# Designing a minibinder for an Nlp family transcriptional regulator

The target is an Nlp family transcriptional regulator from Rhodobacterales, or possibly one domain of it.

Target sequence: MTKDAISWHPADVRAAVSKAGSTLAKIAEDAGLHVSTAQQALKRPCYAGEQAIAQFLGVPAHHIWPGRYDSAGLPKHPRIRKQLNADNSAVECQKEMAA

Starting binder sequence: SNYEPFDPELYDDDVFEYFEEKIKKMPDPEEAKRLLDAIRELRRLIESTDDPRRRRRYKREMFYNVQRLEKLLN

Here is the predicted structure of the unmutated complex.
């Protein structure tokens, strides 16, 4: 099986969040992130948003976005991986948003 | 890029609902309501216009309105 496995469709993520009684904006707020951070995760690699959604749903982030993580469960994106090694991961996907 | 460009698609119905809930709790919500209404309309215009110059103008206007609204809410 290739690691190009298909991520959940954004609509499926939204449906799961809605069925669990929340919204993407509320998930982001509850995690201390900018209000659009979870929406950003639906469109592109965004570690902070991915982790917030995954933690809320109780599903590992690599199950939702398998193509964004390696076999060890670490994000593949070089910039995000470098940021995690520096322990500043929460800021990466929201650079022009108020931090 | 060195900035994430402003992306109107990130400001979807979940975000609008969040803004509405925050606005309801404000002691003086009228300016925030106007900004949110303008933001909704600008997103519709961005999605429907075929003219790239108009789309860019609408994106700039939406960005400014979002920044101002977020400042009022914080």
């Amino acid at each position: 099986m290739t690691k190009d496995a298909i991520s959940w469709h954004p609509a499926d993520v939204r449906a799961a969040v809605s069925k669990a009684g929340s919204t993407l904006a509320k998930i982001a707020e509850d995690a201390g992130l900018h209000v659009s951070t979870a929406q950003q995760a639906l469109k592109r690699p965004c570690y902070a948003g991915e982790q917030a959604i995954a933690q809320f749903l109780g599903v590992p982030a690599h199950h939702i976005w398998p193509g964004r993580y390696d076999s060890a469960g670490l994000p593949k994106h070089p910039r995000i991986r470098k940021q995690l090694n520096a322990d500043n991961s929460a800021v990466e996907c929201q650079k022009e948003m108020a931090a | 890029s060195n900035y994430e460009p402003f992306d109107p698609e990130l400001y979807d119905d979940d975000v609008f609902e969040y803004f509405e809930e925050k606005i309801k709790k404000m002691p003086d919500p009228e300016e925030a309501k106007r900004l949110l209404d303008a933001i909704r309309e600008l997103r519709r215009l961005i999605e429907s216009t075929d003219d790239p110059r108009r789309r860019r103008r609408y994106k700039r206007e939406m960005f400014y309105n979002v920044q101002r609204l977020e400042k009022l809410l914080n």

Every structure and every effect on binding described here comes from a computer prediction, with nothing measured in the lab.

## The binder's first and third helices

What happens when D14N removes a charge from the binder's first helix?

Prediction: A large loss. In the starting design, D14 rests against target T23 and hydrogen bonds to the backbone of target L24. With asparagine, the binder has no reliable placement on the target. A charged carboxylate accepts backbone hydrogen bonds more strongly than an amide, which may explain why so small a change matters.

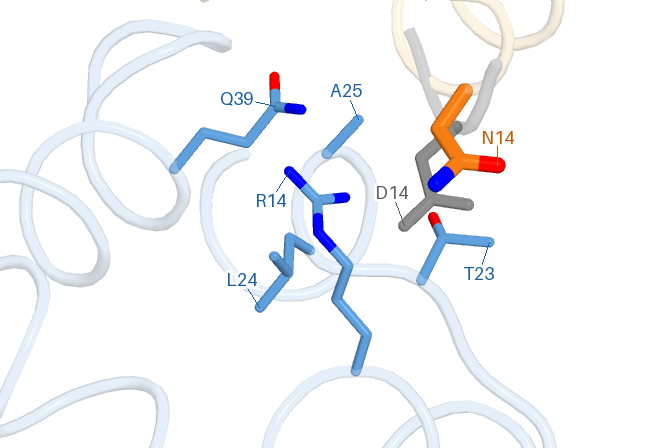
D14N near target R14, T23, L24, A25 and Q39, with the old side chain in gray, the new one in orange and target residues in blue. In every panel, a dashed line is a polar contact in that particular model; the description keeps to bonds found in a majority of the models.

How does E70D, which shortens an acid in the third helix, fare?

Prediction: It ranks better and becomes the current lead. Both acids hydrogen bond to target H34, but aspartate may do so with less flexibility to give up. Elsewhere, binder N2 and Y3 gain contacts around target Q94 and K95, including a backbone hydrogen bond, while binder D12 stops packing against target Q39.

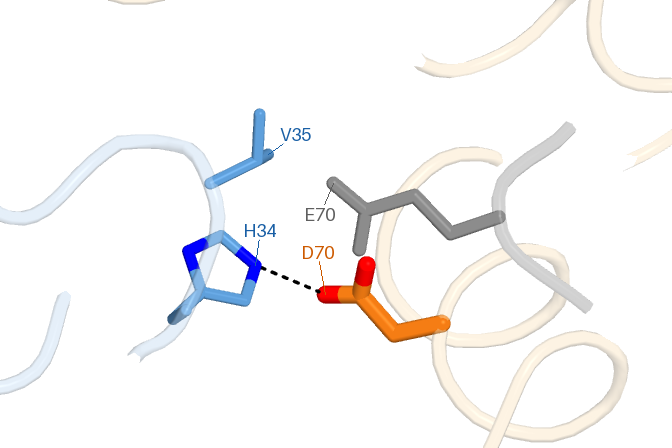
E70D beside target H34 and V35.

What does adding a hydroxyl with F19Y do in the first helix?

Prediction: The variant scores above the current lead and replaces it. F19 sits against target V35, whereas tyrosine only grazes target H34 and V35. A salt bridge appears between binder K22 and target E29, but the ring's own contacts do not explain the improvement.

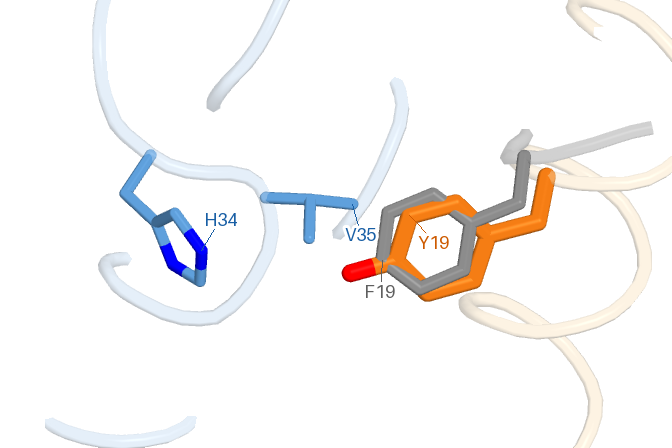
F19Y beside target H34 and V35.

Can the same helix take an acid, with V15E?

Prediction: The mutation is expected to hurt badly and is dropped. V15 makes a hydrophobic contact with target V35, and the glutamate variant finds no dependable binding position. In this lead's surroundings, a longer, charged side chain may be hard to fit against that greasy spot.

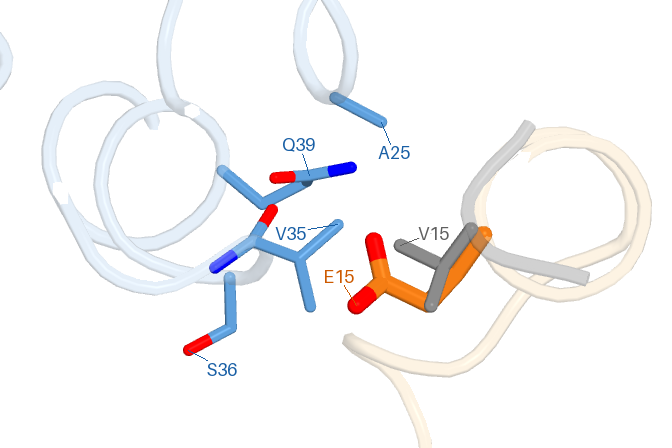
V15E laid onto the earlier design's pose, with target A25, V35, S36 and Q39.

## The binder's N-terminal strand

What if E4G removes a side chain from the strand altogether?

Prediction: Little changes, so the current lead stays. E4 lies against target R44 and Q94, and its backbone hydrogen bonds to the backbone of target K95 and M97. Glycine gives up the packing but keeps the strand pairing, and binder Y19 settles onto target V35. The backbone seems to be what counts here.

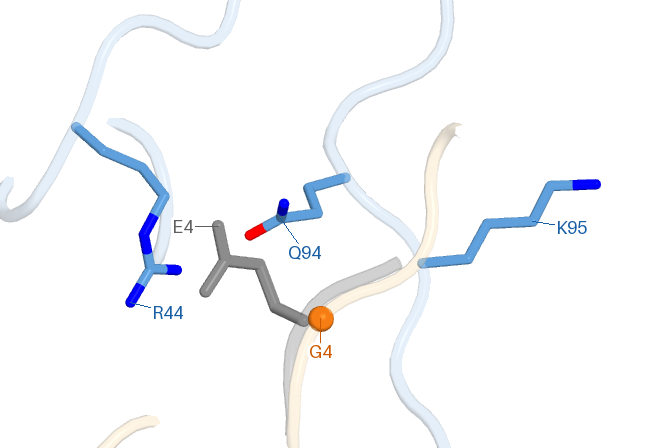
E4G with target R44, Q94 and K95.

And if E4D keeps the charge on a shorter side chain?

Prediction: It ranks worse and is set aside. D4 holds no lasting contact, even through its backbone, and binder N2 and Y3 lose contacts with target K95 and M97. Since glycine is tolerated, lost side-chain packing is an unlikely cause. Aspartate is a poor strand former and may disturb the pairing by competing for backbone hydrogen bonds.

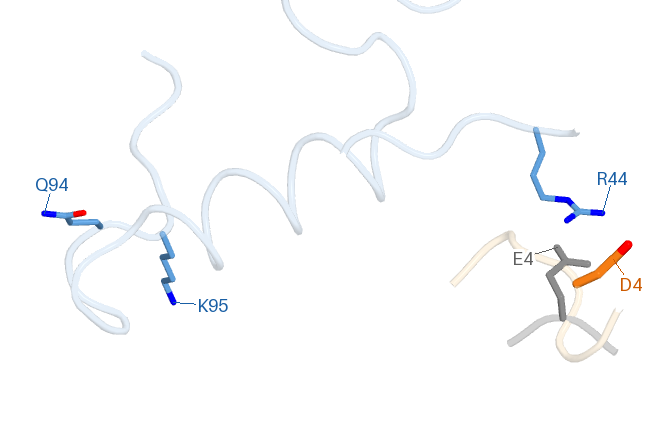
E4D with target R44, Q94 and K95.

## The loop between strand and helix

How does the binder's loop respond when D7E lengthens an acid?

Prediction: Binding is predicted to diminish sharply, and D7 stays. It forms a salt bridge with target K43 while its backbone hydrogen bonds to target E96. The glutamate variant cannot be placed with confidence. The charge is unchanged, so reach or local loop shape probably matters.

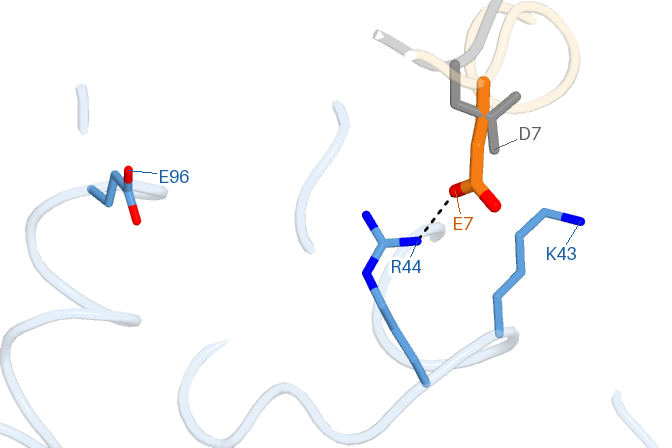
D7E among target K43, R44 and E96.

What comes of L10D, which trades a hydrophobic loop residue for an acid?

Prediction: The variant scores far below the current lead and is discarded. L10 nestles against target S36, Q39 and Q40. Aspartate keeps the glutamine contacts and adds salt bridges to target K43 and R44, but loses S36, and binder N2 and Y3 lose strand contacts. Exposed salt bridges may be poor compensation for leucine's snug fit.

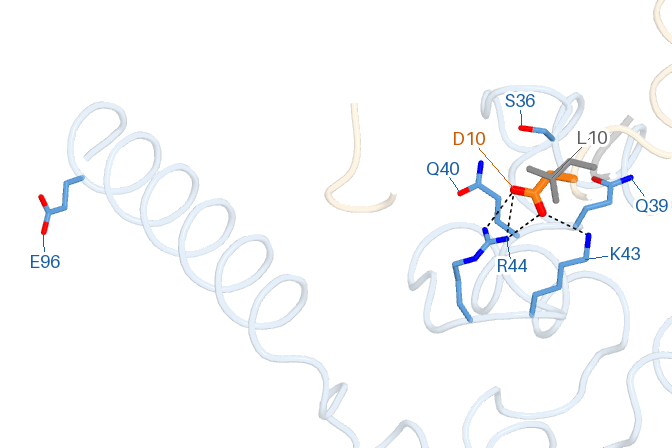
L10D among target S36, Q39, Q40, K43, R44 and E96.

Next door, what is the effect of Y11M?

Prediction: A steep loss, so tyrosine remains. Y11 packs against target H34, S36 and E96 and hydrogen bonds to E96, linking the target's helical region to its C-terminal strand. With methionine, no convincing complex emerges. The flat ring, the hydroxyl or both may be needed; this variant cannot separate them.

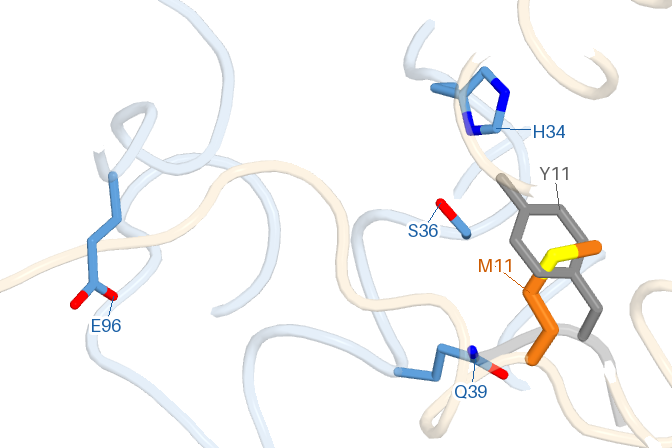
Y11M with target H34, S36, Q39 and E96.

## Along the target's C-terminal strand

How does Y3L, in the binder's strand, compare?

Prediction: It ranks about level with the current lead and is not adopted. Y3 lies on target K95 and M97, with a backbone hydrogen bond to target Q94. Leucine makes no persistent contact. Binder N2 loses its backbone bond and binder K22 its salt bridge, while binder D12 packs against target Q39 again. The tyrosine appears dispensable despite its contacts.

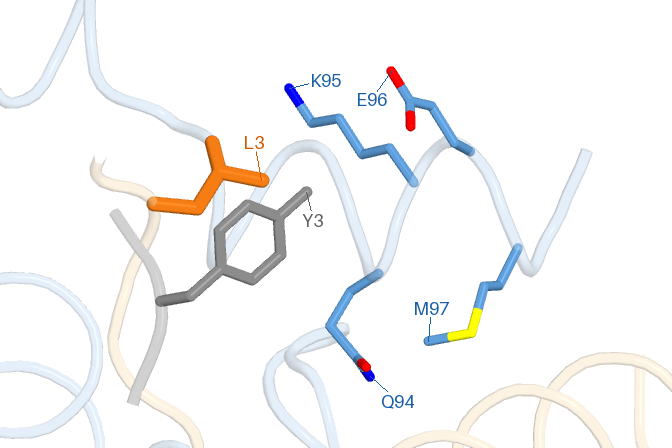
Y3L alongside target Q94, K95, E96 and M97.

What about F63V, a smaller hydrophobic residue in the third helix?

Prediction: It is expected to hurt considerably and goes no further. F63 covers target E96, M97 and A98, and valine has no stable contact with them. Binder N2 and E4 also lose their backbone hydrogen bonds to the target. The large ring plausibly holds the target's strand in place for pairing.

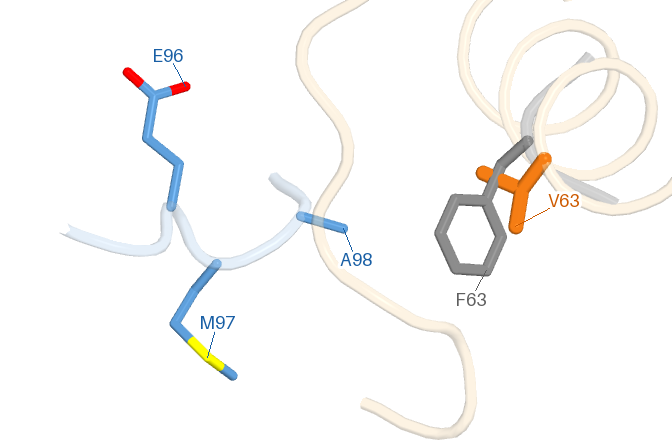
F63V facing target E96, M97 and A98.

## The middle of the binder's first helix

What happens when Y18N replaces a ring with a small polar group?

Prediction: There is no appreciable change, and the current lead stands. Y18 leans on target E29 and V35. Asparagine keeps the V35 contact and hydrogen bonds to E29. Binder Y19 gains packing on V35, while binder D12 loses its hydrogen bond to target Q39. The ring seems unnecessary here.

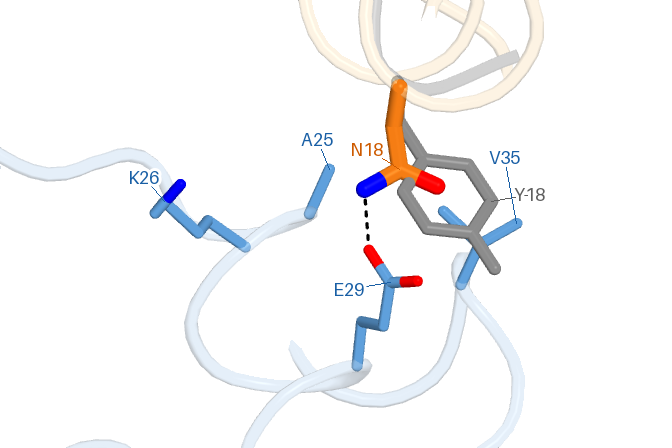
Y18N near target A25, K26, E29 and V35.

And Y18V, which puts a small hydrophobic group there?

Prediction: A large gain, making this the current lead, with E70D and F19Y carried along. Valine retains tyrosine's contacts with target E29 and V35 and adds target A25 and K26. Binder Y19 again packs on V35. Because asparagine brings no predicted benefit, small size alone is probably insufficient: a compact, nonpolar shape seems to suit this patch.

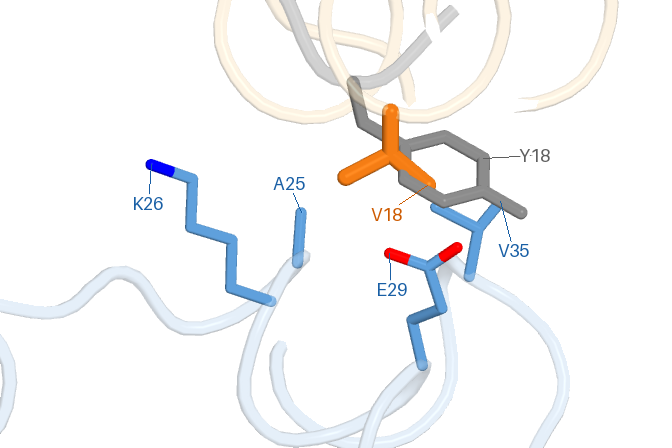
Y18V near target A25, K26, E29 and V35.

## The loop and the start of the first helix

What does an added hydroxyl do in the binder's loop, with F6Y?

Prediction: The variant scores below the current lead and is not kept. F6 packs against target E96 and pairs its backbone with target M97. Tyrosine sustains neither interaction, and binder N2, Y3 and E4 lose contacts with target Q94 and K95. The hydroxyl may crowd the site and shift the strand.

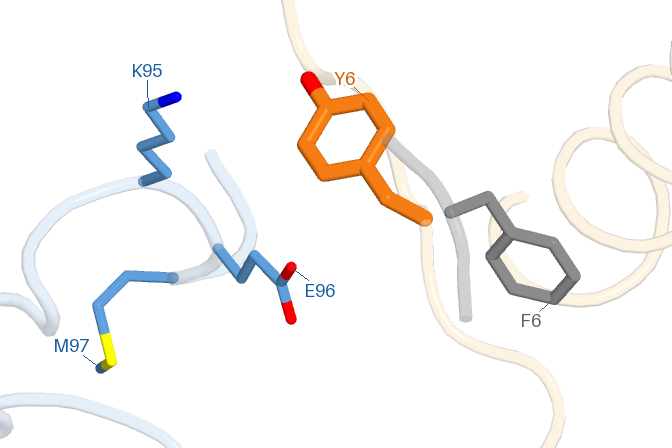
F6Y beside target K95, E96 and M97.

How does L10D fare now that V18 is in place?

Prediction: It ranks worse, though by less than before, and leucine stays. L10 now contacts target S36, Q39, Q40 and K43. Aspartate keeps Q39 and forms a salt bridge with K43, but loses the rest. Binder Y11 picks up S36, while binder N2 and E4 lose their backbone pairing. In both backgrounds, the new charge comes with a looser strand.

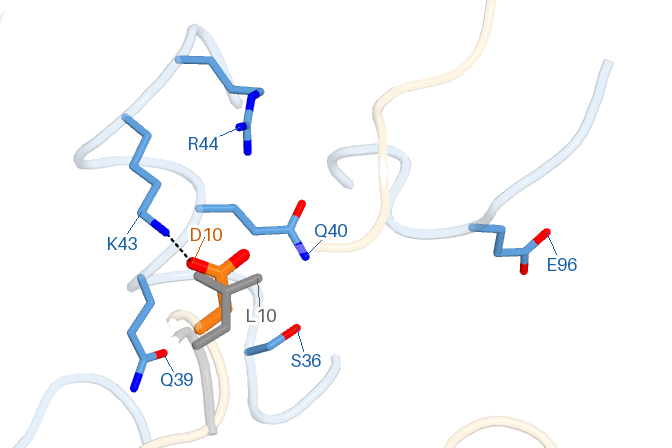
L10D among target S36, Q39, Q40, K43, R44 and E96.

And how does V15E fare alongside V18?

Prediction: It scores roughly even with the current lead and is not carried forward. Glutamate keeps valine's contact with target V35, adds target A25 and hydrogen bonds to target Q39. Binder L10 and Y11 gain contacts, while binder N2 and Y3 lose some. Only Y18V separates this from the earlier V15E variant, so the smaller neighbor may leave room for glutamate or anchor the helix well enough to tolerate it.

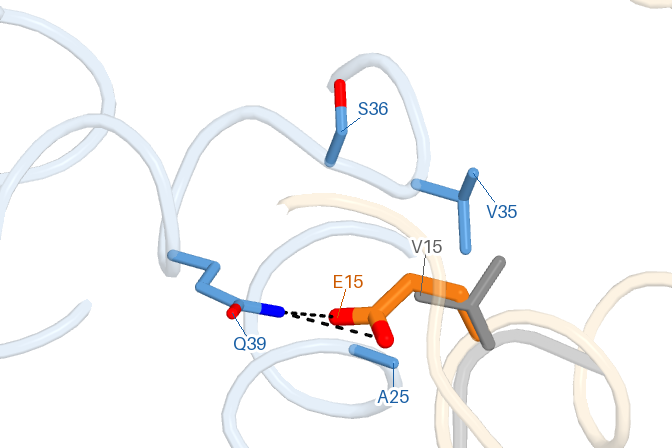
V15E with target A25, V35, S36 and Q39.

## The overall best design

The best design combines E70D, F19Y and Y18V. It ranks far better than the starting binder, and its interface is predicted with confidence.

Final binder sequence: SNYEPFDPELYDDDVFEVYEEKIKKMPDPEEAKRLLDAIRELRRLIESTDDPRRRRRYKREMFYNVQRLDKLLN

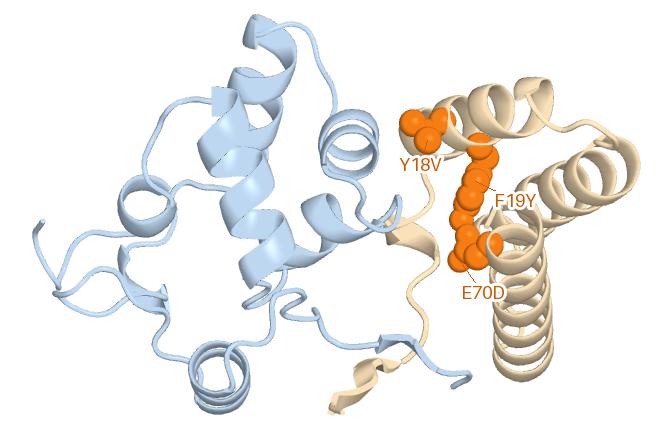
The whole final complex, with the target in pale blue, the binder in pale orange and side chains that differ from the start as orange spheres.

## What this target wants from a binder

Along the target's C-terminal strand, the predictions favor backbone pairing with K95 and M97, supported by phenylalanines at binder positions 6 and 63. The side chains of binder Y3 and E4 look less important, though aspartate at position 4 is best avoided.

In the binder's loop, they favor a short acid at position 7 for target K43, leucine at 10 against target S36, Q39 and Q40, and tyrosine at 11 between target H34 and E96. Binder D12 also forms a modelled salt bridge with target R14, but no variant tests it.

In the helices, they favor aspartate at binder position 14 near target T23, compact nonpolar valine at 18 against target A25, K26, E29 and V35, tyrosine at 19, and aspartate at 70 for target H34. Valine is the safer choice at binder position 15, where tolerance of glutamate depends on the background.

The predictions disfavor trading the packing of binder L10 for salt bridges, or replacing the rings of binder Y11 and F63 with methionine and valine, respectively. They also warn against assuming that similar residues are interchangeable: D14N, D7E and F6Y are all small changes expected to diminish binding.